# Redesigning a minibinder for a helix-turn-helix protein

The target is a helix-turn-helix protein from Gammaproteobacteria, possibly a single domain of it.

Target sequence: MPTLRPIKPTERSAQREHLEQALANGDVTIGQAIKTIRRDWMGIPQKRMAEIAGISVGTLSSIERDSGNVTVANINRVLRVFGGYLNIRLK

Starting binder sequence: SFNKKDVIKLIIRVIKRVIKYAKEHPDMDKEDVDNMLTFEEALVYSLLEGHMMPELAVYMLKKIIKQYKGKLPKFKDFFEELEKEVDEFEKNN

The predicted pose of the binder on its target:
């Protein structure tokens, strides 16, 4: 089982900025970002994350792989676990 | 599901217990105590700012306690007391 790594406030800010830049540049997808936060930042297993989000493990796996017919509602359920939500950026 | 204010109160109780215990046990590694308290305080901050669901915060608190129980085996009994407090919170909420 991977070691759980709580995120310090200053480390969280830097990690968030880097992930936002990668998303903006098209270097990562929403599914890849969710997987990074869950696995690498939080160290939480898919089963536990899915339970908290109120979705199936299969649905979470599909979201993280960018596969299948993933709904906006399910993405928001997942993002809500760590206080996130889908947004539109206009420029 | 857990009430956000109750989870914050639980984490603050754990923080206070760690501070008190560390004062009574100066042989406890100061860097480890400081890092543990920083992680626990970050959970409170995350809950207050809406950056974390209460259920995730309780899960993370349990993992922090378990991690430091393993890292500081001399103080295992103290960490087991903390684990029992969080488990009791989960049973009653």

Every structure and outcome here comes from computation, not from laboratory measurement.

## Trial 1: E55I

Binder E55, in helix 3, only grazes target I52 and is replaced by isoleucine. The change is predicted to hurt binding, so the starting design remains the incumbent. The altered binder cannot be placed on the target with confidence, which leaves no contacts to explain the result.

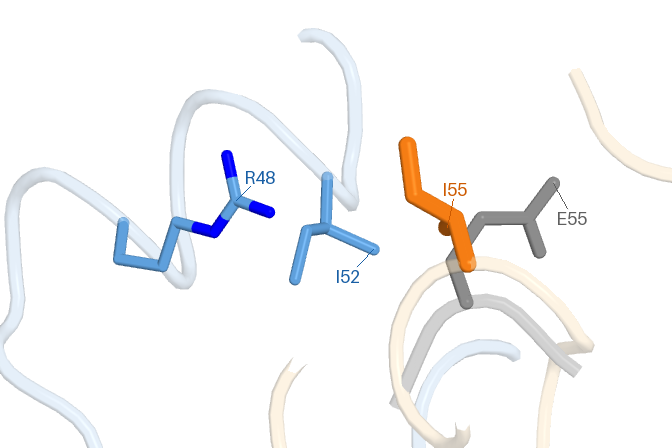
E55I beside target R48 and I52, with the old side chain in gray, the new one in orange and target residues in blue. Here and below, any dashes link polar atoms that lie close in one sampled model; some don't hold up in repeat predictions, and the text doesn't count them.

## Trial 2: K63R

Binder K63, in helix 3, rests against target L4. Under K63R, the predicted affinity moves upward, and this design becomes the incumbent.

Arginine keeps the L4 contact and adds hydrogen bonds to the target backbone at P2, M42 and G43. Binder Q67 also gains contact with L4, while binder M52 leaves M42. The likely advantage is arginine's broad guanidinium group, which can bridge backbone carbonyls more readily than lysine's amine.

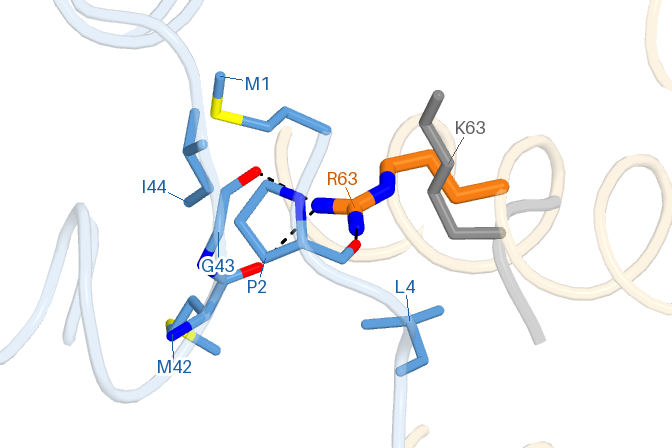
K63R among target M1, P2, L4, M42, G43 and I44.

## Trial 3: H51R

Binder H51, in a loop, lies against target R16 and hydrogen-bonds to it. H51R is expected to come out ahead of the incumbent, and it is carried forward with K63R.

The arginine gives up R16 and only brushes target V81, F82 and G83. These faint contacts do not explain the gain.

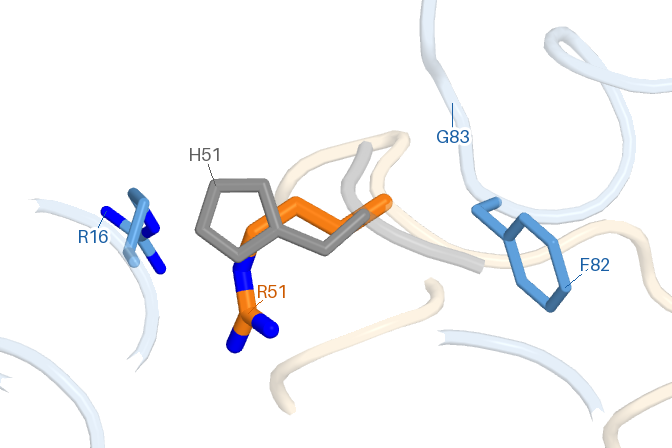
H51R with target R16, F82 and G83.

## Trial 4: E55L

In the incumbent, binder E55 sits against target I52, and here it becomes leucine. The change weakens predicted binding and is dropped.

Leucine still touches I52, so a hydrophobic contact there is apparently not enough. Glutamate's negative charge may suit a surface that includes target R48, although no salt bridge is seen.

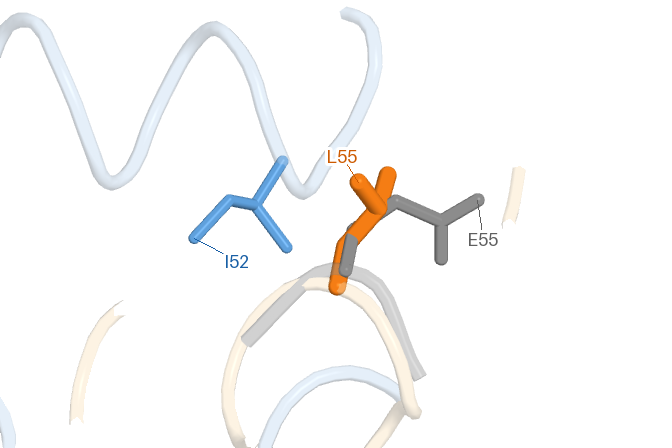
E55L next to target I52.

## Trial 5: K62T

Binder K62, in helix 3, has no lasting contact with the target. Under K62T, the computed affinity hardly moves, and the incumbent keeps its lysine.

Threonine finds no steady partner either, which probably explains the tolerance. Binder M60 loses its contact with target M42 at no evident cost.

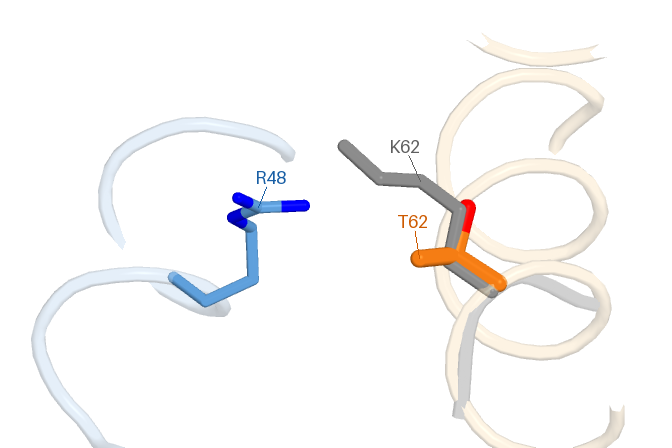
K62T with target R48.

## Trial 6: Q67K

Binder Q67, in helix 3, lies against target T3 and L4 and hydrogen-bonds to the L4 backbone. Q67K is predicted to fall far behind the incumbent and is not kept.

Lysine merely grazes L4, with no hydrogen bond. Binder N35 also loses target P6, and binder R63 loses its bond to target P2. The glutamine amide seems to help hold the target's N-terminal segment in place.

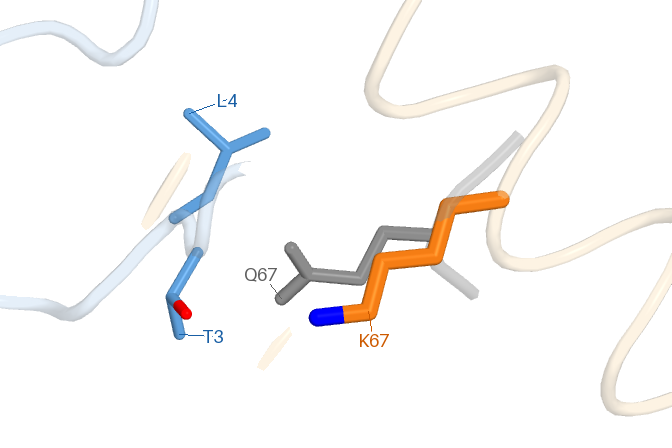
Q67K beside target T3 and L4.

## Trial 7: E55S

Binder E55, which leans on target I52 from helix 3, becomes serine. The change is modelled as hurting binding, so glutamate stays.

Serine scarcely reaches I52. Isoleucine, leucine and serine differ in shape and polarity, but all remove the negative charge, making that a plausible common cause.

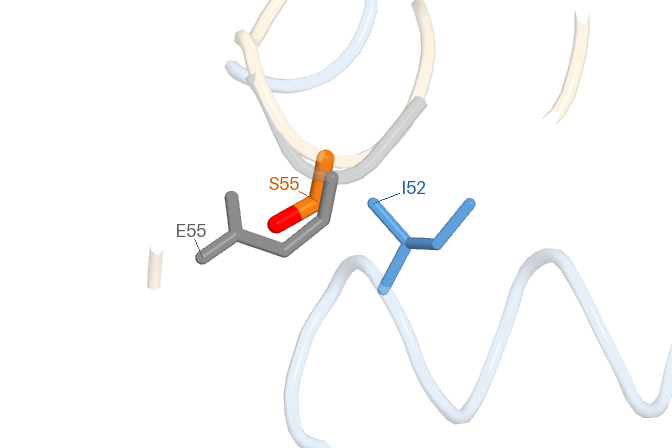
E55S next to target I52.

## Trial 8: R63L

Binder R63, in helix 3, touches target M1 and L4 and hydrogen-bonds to the backbone of P2, M42 and G43. Under R63L, the predicted affinity drops sharply, and arginine is retained.

No reliable arrangement of the complex emerges. Leucine's side chain cannot form hydrogen bonds, so the result fits the idea that bonding to the target backbone is what makes arginine valuable here.

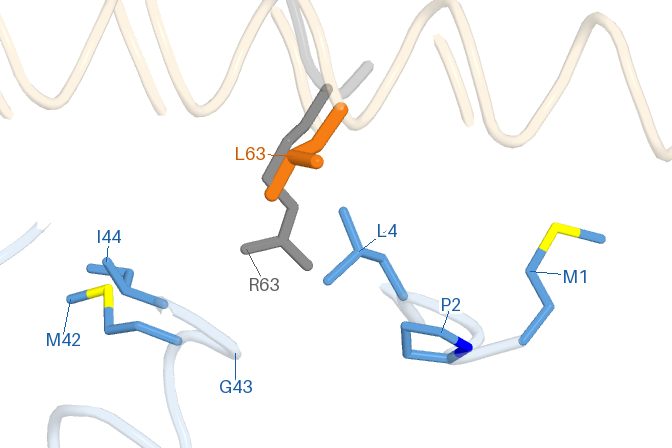
R63L among target M1, P2, L4, M42, G43 and I44.

## Trial 9: Q67N

Binder Q67, which contacts target T3 and L4 and bonds to the L4 backbone, is shortened to asparagine. This design is expected to trail the incumbent and is set aside.

Asparagine only skims L4. Binder N35 loses target P6, and binder F39 loses target L4 and R5. The amide is the same, but with one methylene fewer it probably cannot reach the backbone.

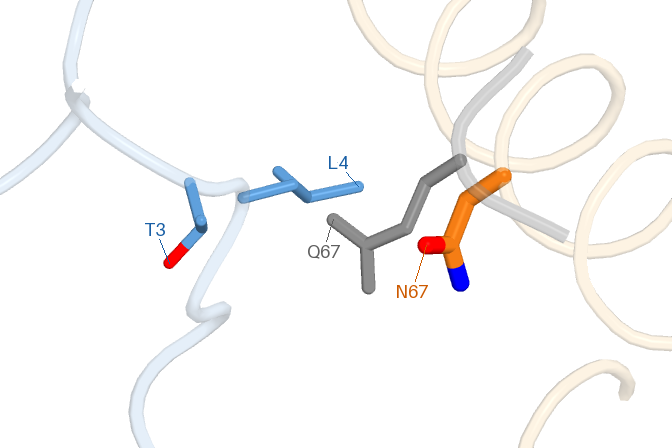
Q67N beside target T3 and L4.

## Trial 10: M53W

Binder M53, in the loop before helix 3, nestles against target I52, R80 and V81, and its backbone hydrogen-bonds to that of V81. The M53W change is predicted to hurt binding severely, so methionine stays.

The modelled complex is too uncertain to show new contacts. A bulky, rigid indole may not fit where flexible methionine does, and it could pry the paired backbones apart.

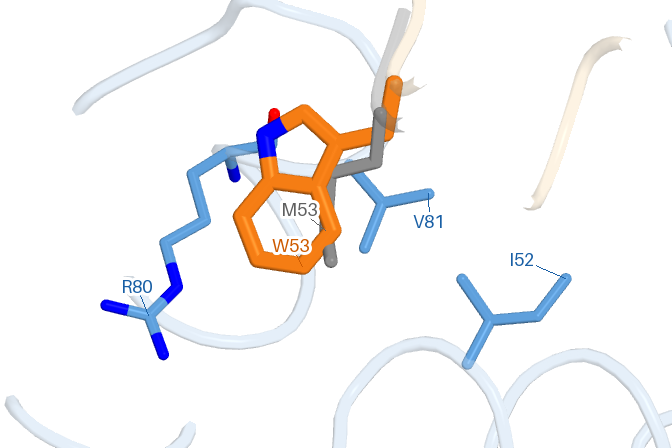
M53W with target I52, R80 and V81.

## Trial 11: Q67Y

Tyrosine replaces binder Q67, the helix 3 partner of target T3 and L4. The modelled affinity moves downward, and the incumbent stands.

Tyrosine makes no stable contact, and binder N35, M60 and R63 lose target P6, M42 and M1, respectively. Although tyrosine can form hydrogen bonds, its ring presumably cannot put the hydroxyl where the glutamine amide sits.

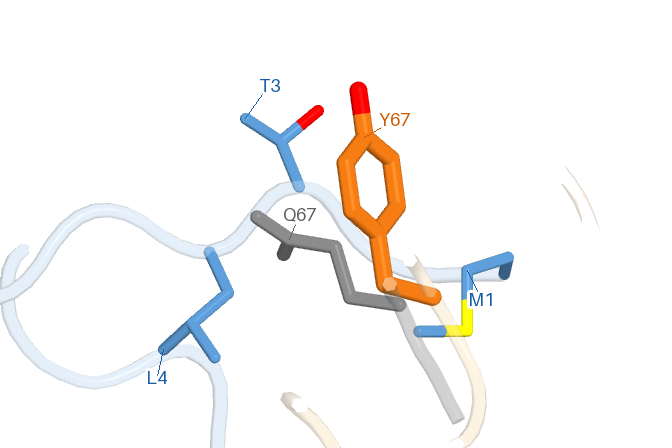
Q67Y with target M1, T3 and L4.

## Trial 12: G50S

Binder G50, in the loop before helix 3, lightly touches target G83. G50S is expected to finish far behind the incumbent and is discarded.

Serine has no steady target contact, yet the interface shifts elsewhere. Binder T38, E41 and Y45 meet target P6 as binder N35 leaves it, and binder F39 loses target L4 and R5. Glycine allows backbone angles that other residues disfavor, so serine may reshape the loop and alter how the binder sits.

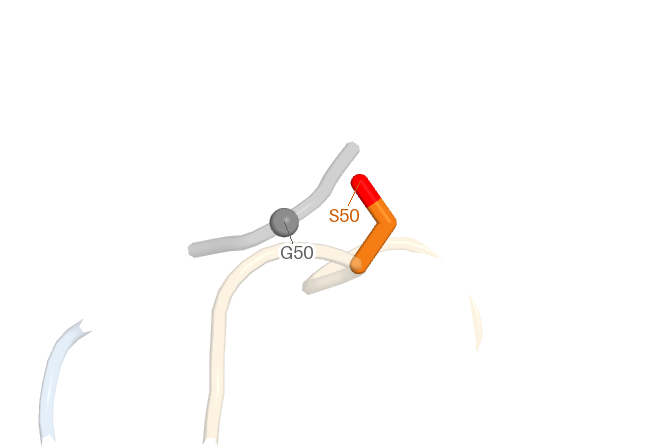
G50S with the old binder overlaid on the new pose and no target residue near enough to draw.

## Trial 13: A42N

Binder A42, in helix 2, makes no consistent contact with the target. The A42N change greatly helps predicted binding and joins K63R and H51R in the incumbent.

Asparagine itself only brushes target P6 and I7. Binder T38 gains target P6, binder I64 gains target L4, and binder R51 comes near the like-charged target R12. Meanwhile, binder F39 leaves P6, binder M60 leaves target M42, and binder R63 loses its bond to target P2. The target's N-terminal segment may settle into a better position, but this mixed exchange does not clearly explain so large a gain.

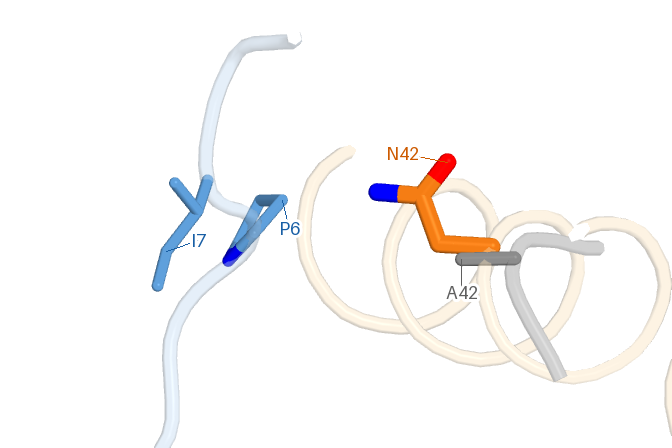
A42N beside target P6 and I7.

## Trial 14: N35D

Binder N35, in helix 2, rests on target P6. Under N35D, the predicted affinity stays about where it is, and the incumbent keeps asparagine.

Aspartate rests on P6 too. The two side chains are nearly the same shape, which suggests that this contact is fairly indifferent to the added charge.

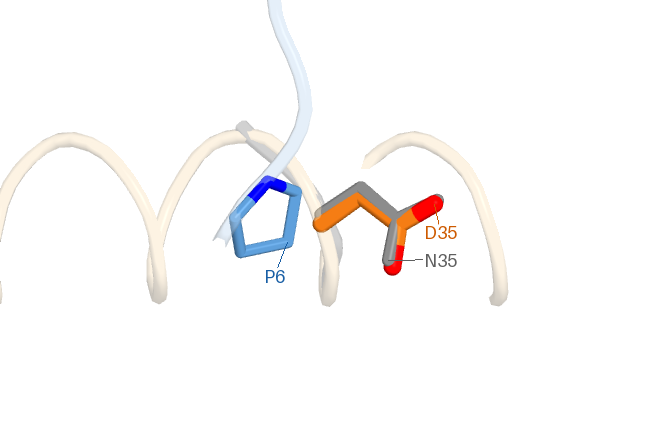
N35D next to target P6.

## Trial 15: Q67R

Binder Q67 still touches target T3 and L4 and bonds to the L4 backbone. Q67R is predicted to land far behind the incumbent, so glutamine stays.

Arginine preserves both interactions with L4 but loses T3. Binder R63 and I64 also lose L4, while binder F39 regains target P6. The hydrogen bond alone is apparently insufficient, and the longer side chain may disturb its neighbors. Lysine and arginine fare worst at this position, so positive charge may add a penalty.

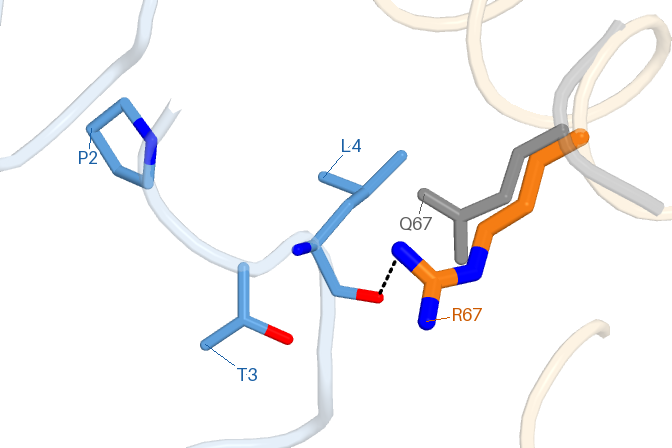
Q67R with target P2, T3 and L4.

## Trial 16: L56A

Binder L56, in helix 3, fits against a hydrophobic patch formed by target M42, I44, I52 and V81. The L56A change is computed to hurt binding badly and is not adopted.

Alanine makes only glancing contact with the patch. Binder Y59 gains target P45 and binder M60 gains M42 and I44, but binder R63 loses target M1 and its bond to M42, and binder I64 loses target L4. The small side chain probably leaves a gap that its neighbors cannot make up for.

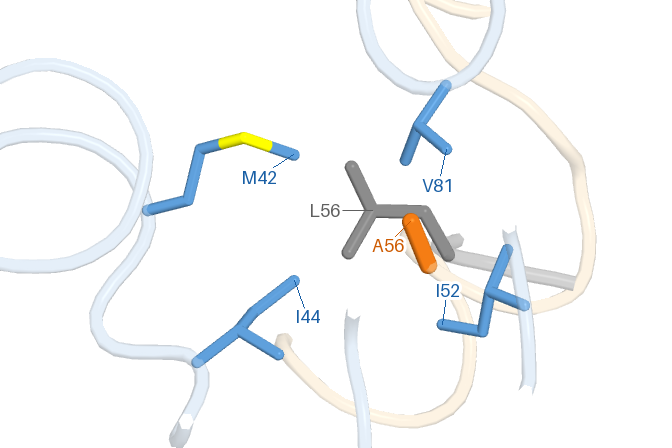
L56A among target M42, I44, I52 and V81.

## The best design

The best design is that of trial 13, which carries A42N, H51R and K63R. It is predicted to bind far better than the starting design, and its interface is modelled with confidence.

Final binder sequence: SFNKKDVIKLIIRVIKRVIKYAKEHPDMDKEDVDNMLTFEENLVYSLLEGRMMPELAVYMLKRIIKQYKGKLPKFKDFFEELEKEVDEFEKNN

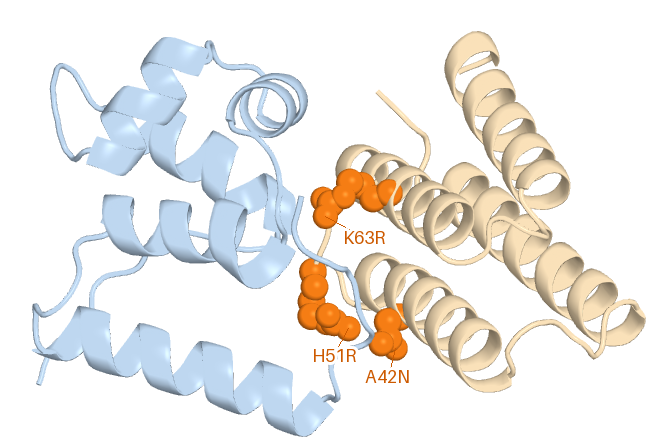
The whole final complex, with the target in pale blue, the binder in pale orange and the side chains that differ from the start as orange spheres.

## What this target wants from a binder

The predictions favor well-fitted hydrophobic side chains against the target patch of M42, I44, I52 and V81. Binder position 56 benefits from leucine's bulk, while position 53 prefers flexible methionine to tryptophan. Binder Y59 borders the patch at target I44 and R48, though no trial tests it.

They also favor polar side chains with the reach to bond to the target's loop backbone: arginine at binder position 63 for target M42 and G43, and glutamine at 67 for target L4. Binder F39, M60 and I64 complete the packing around L4.

Elsewhere on the binder, the predictions prefer asparagine at 42, glycine at 50, arginine at 51 and glutamate at 55, for reasons the contacts do not settle. Positions 35 and 62 each tolerate the one change tried.

The changes they disfavor are shrinking binder L56, putting a large ring at 53, giving G50 a side chain, removing the charge of E55, making position 63 hydrophobic, and replacing Q67, above all with a positively charged residue.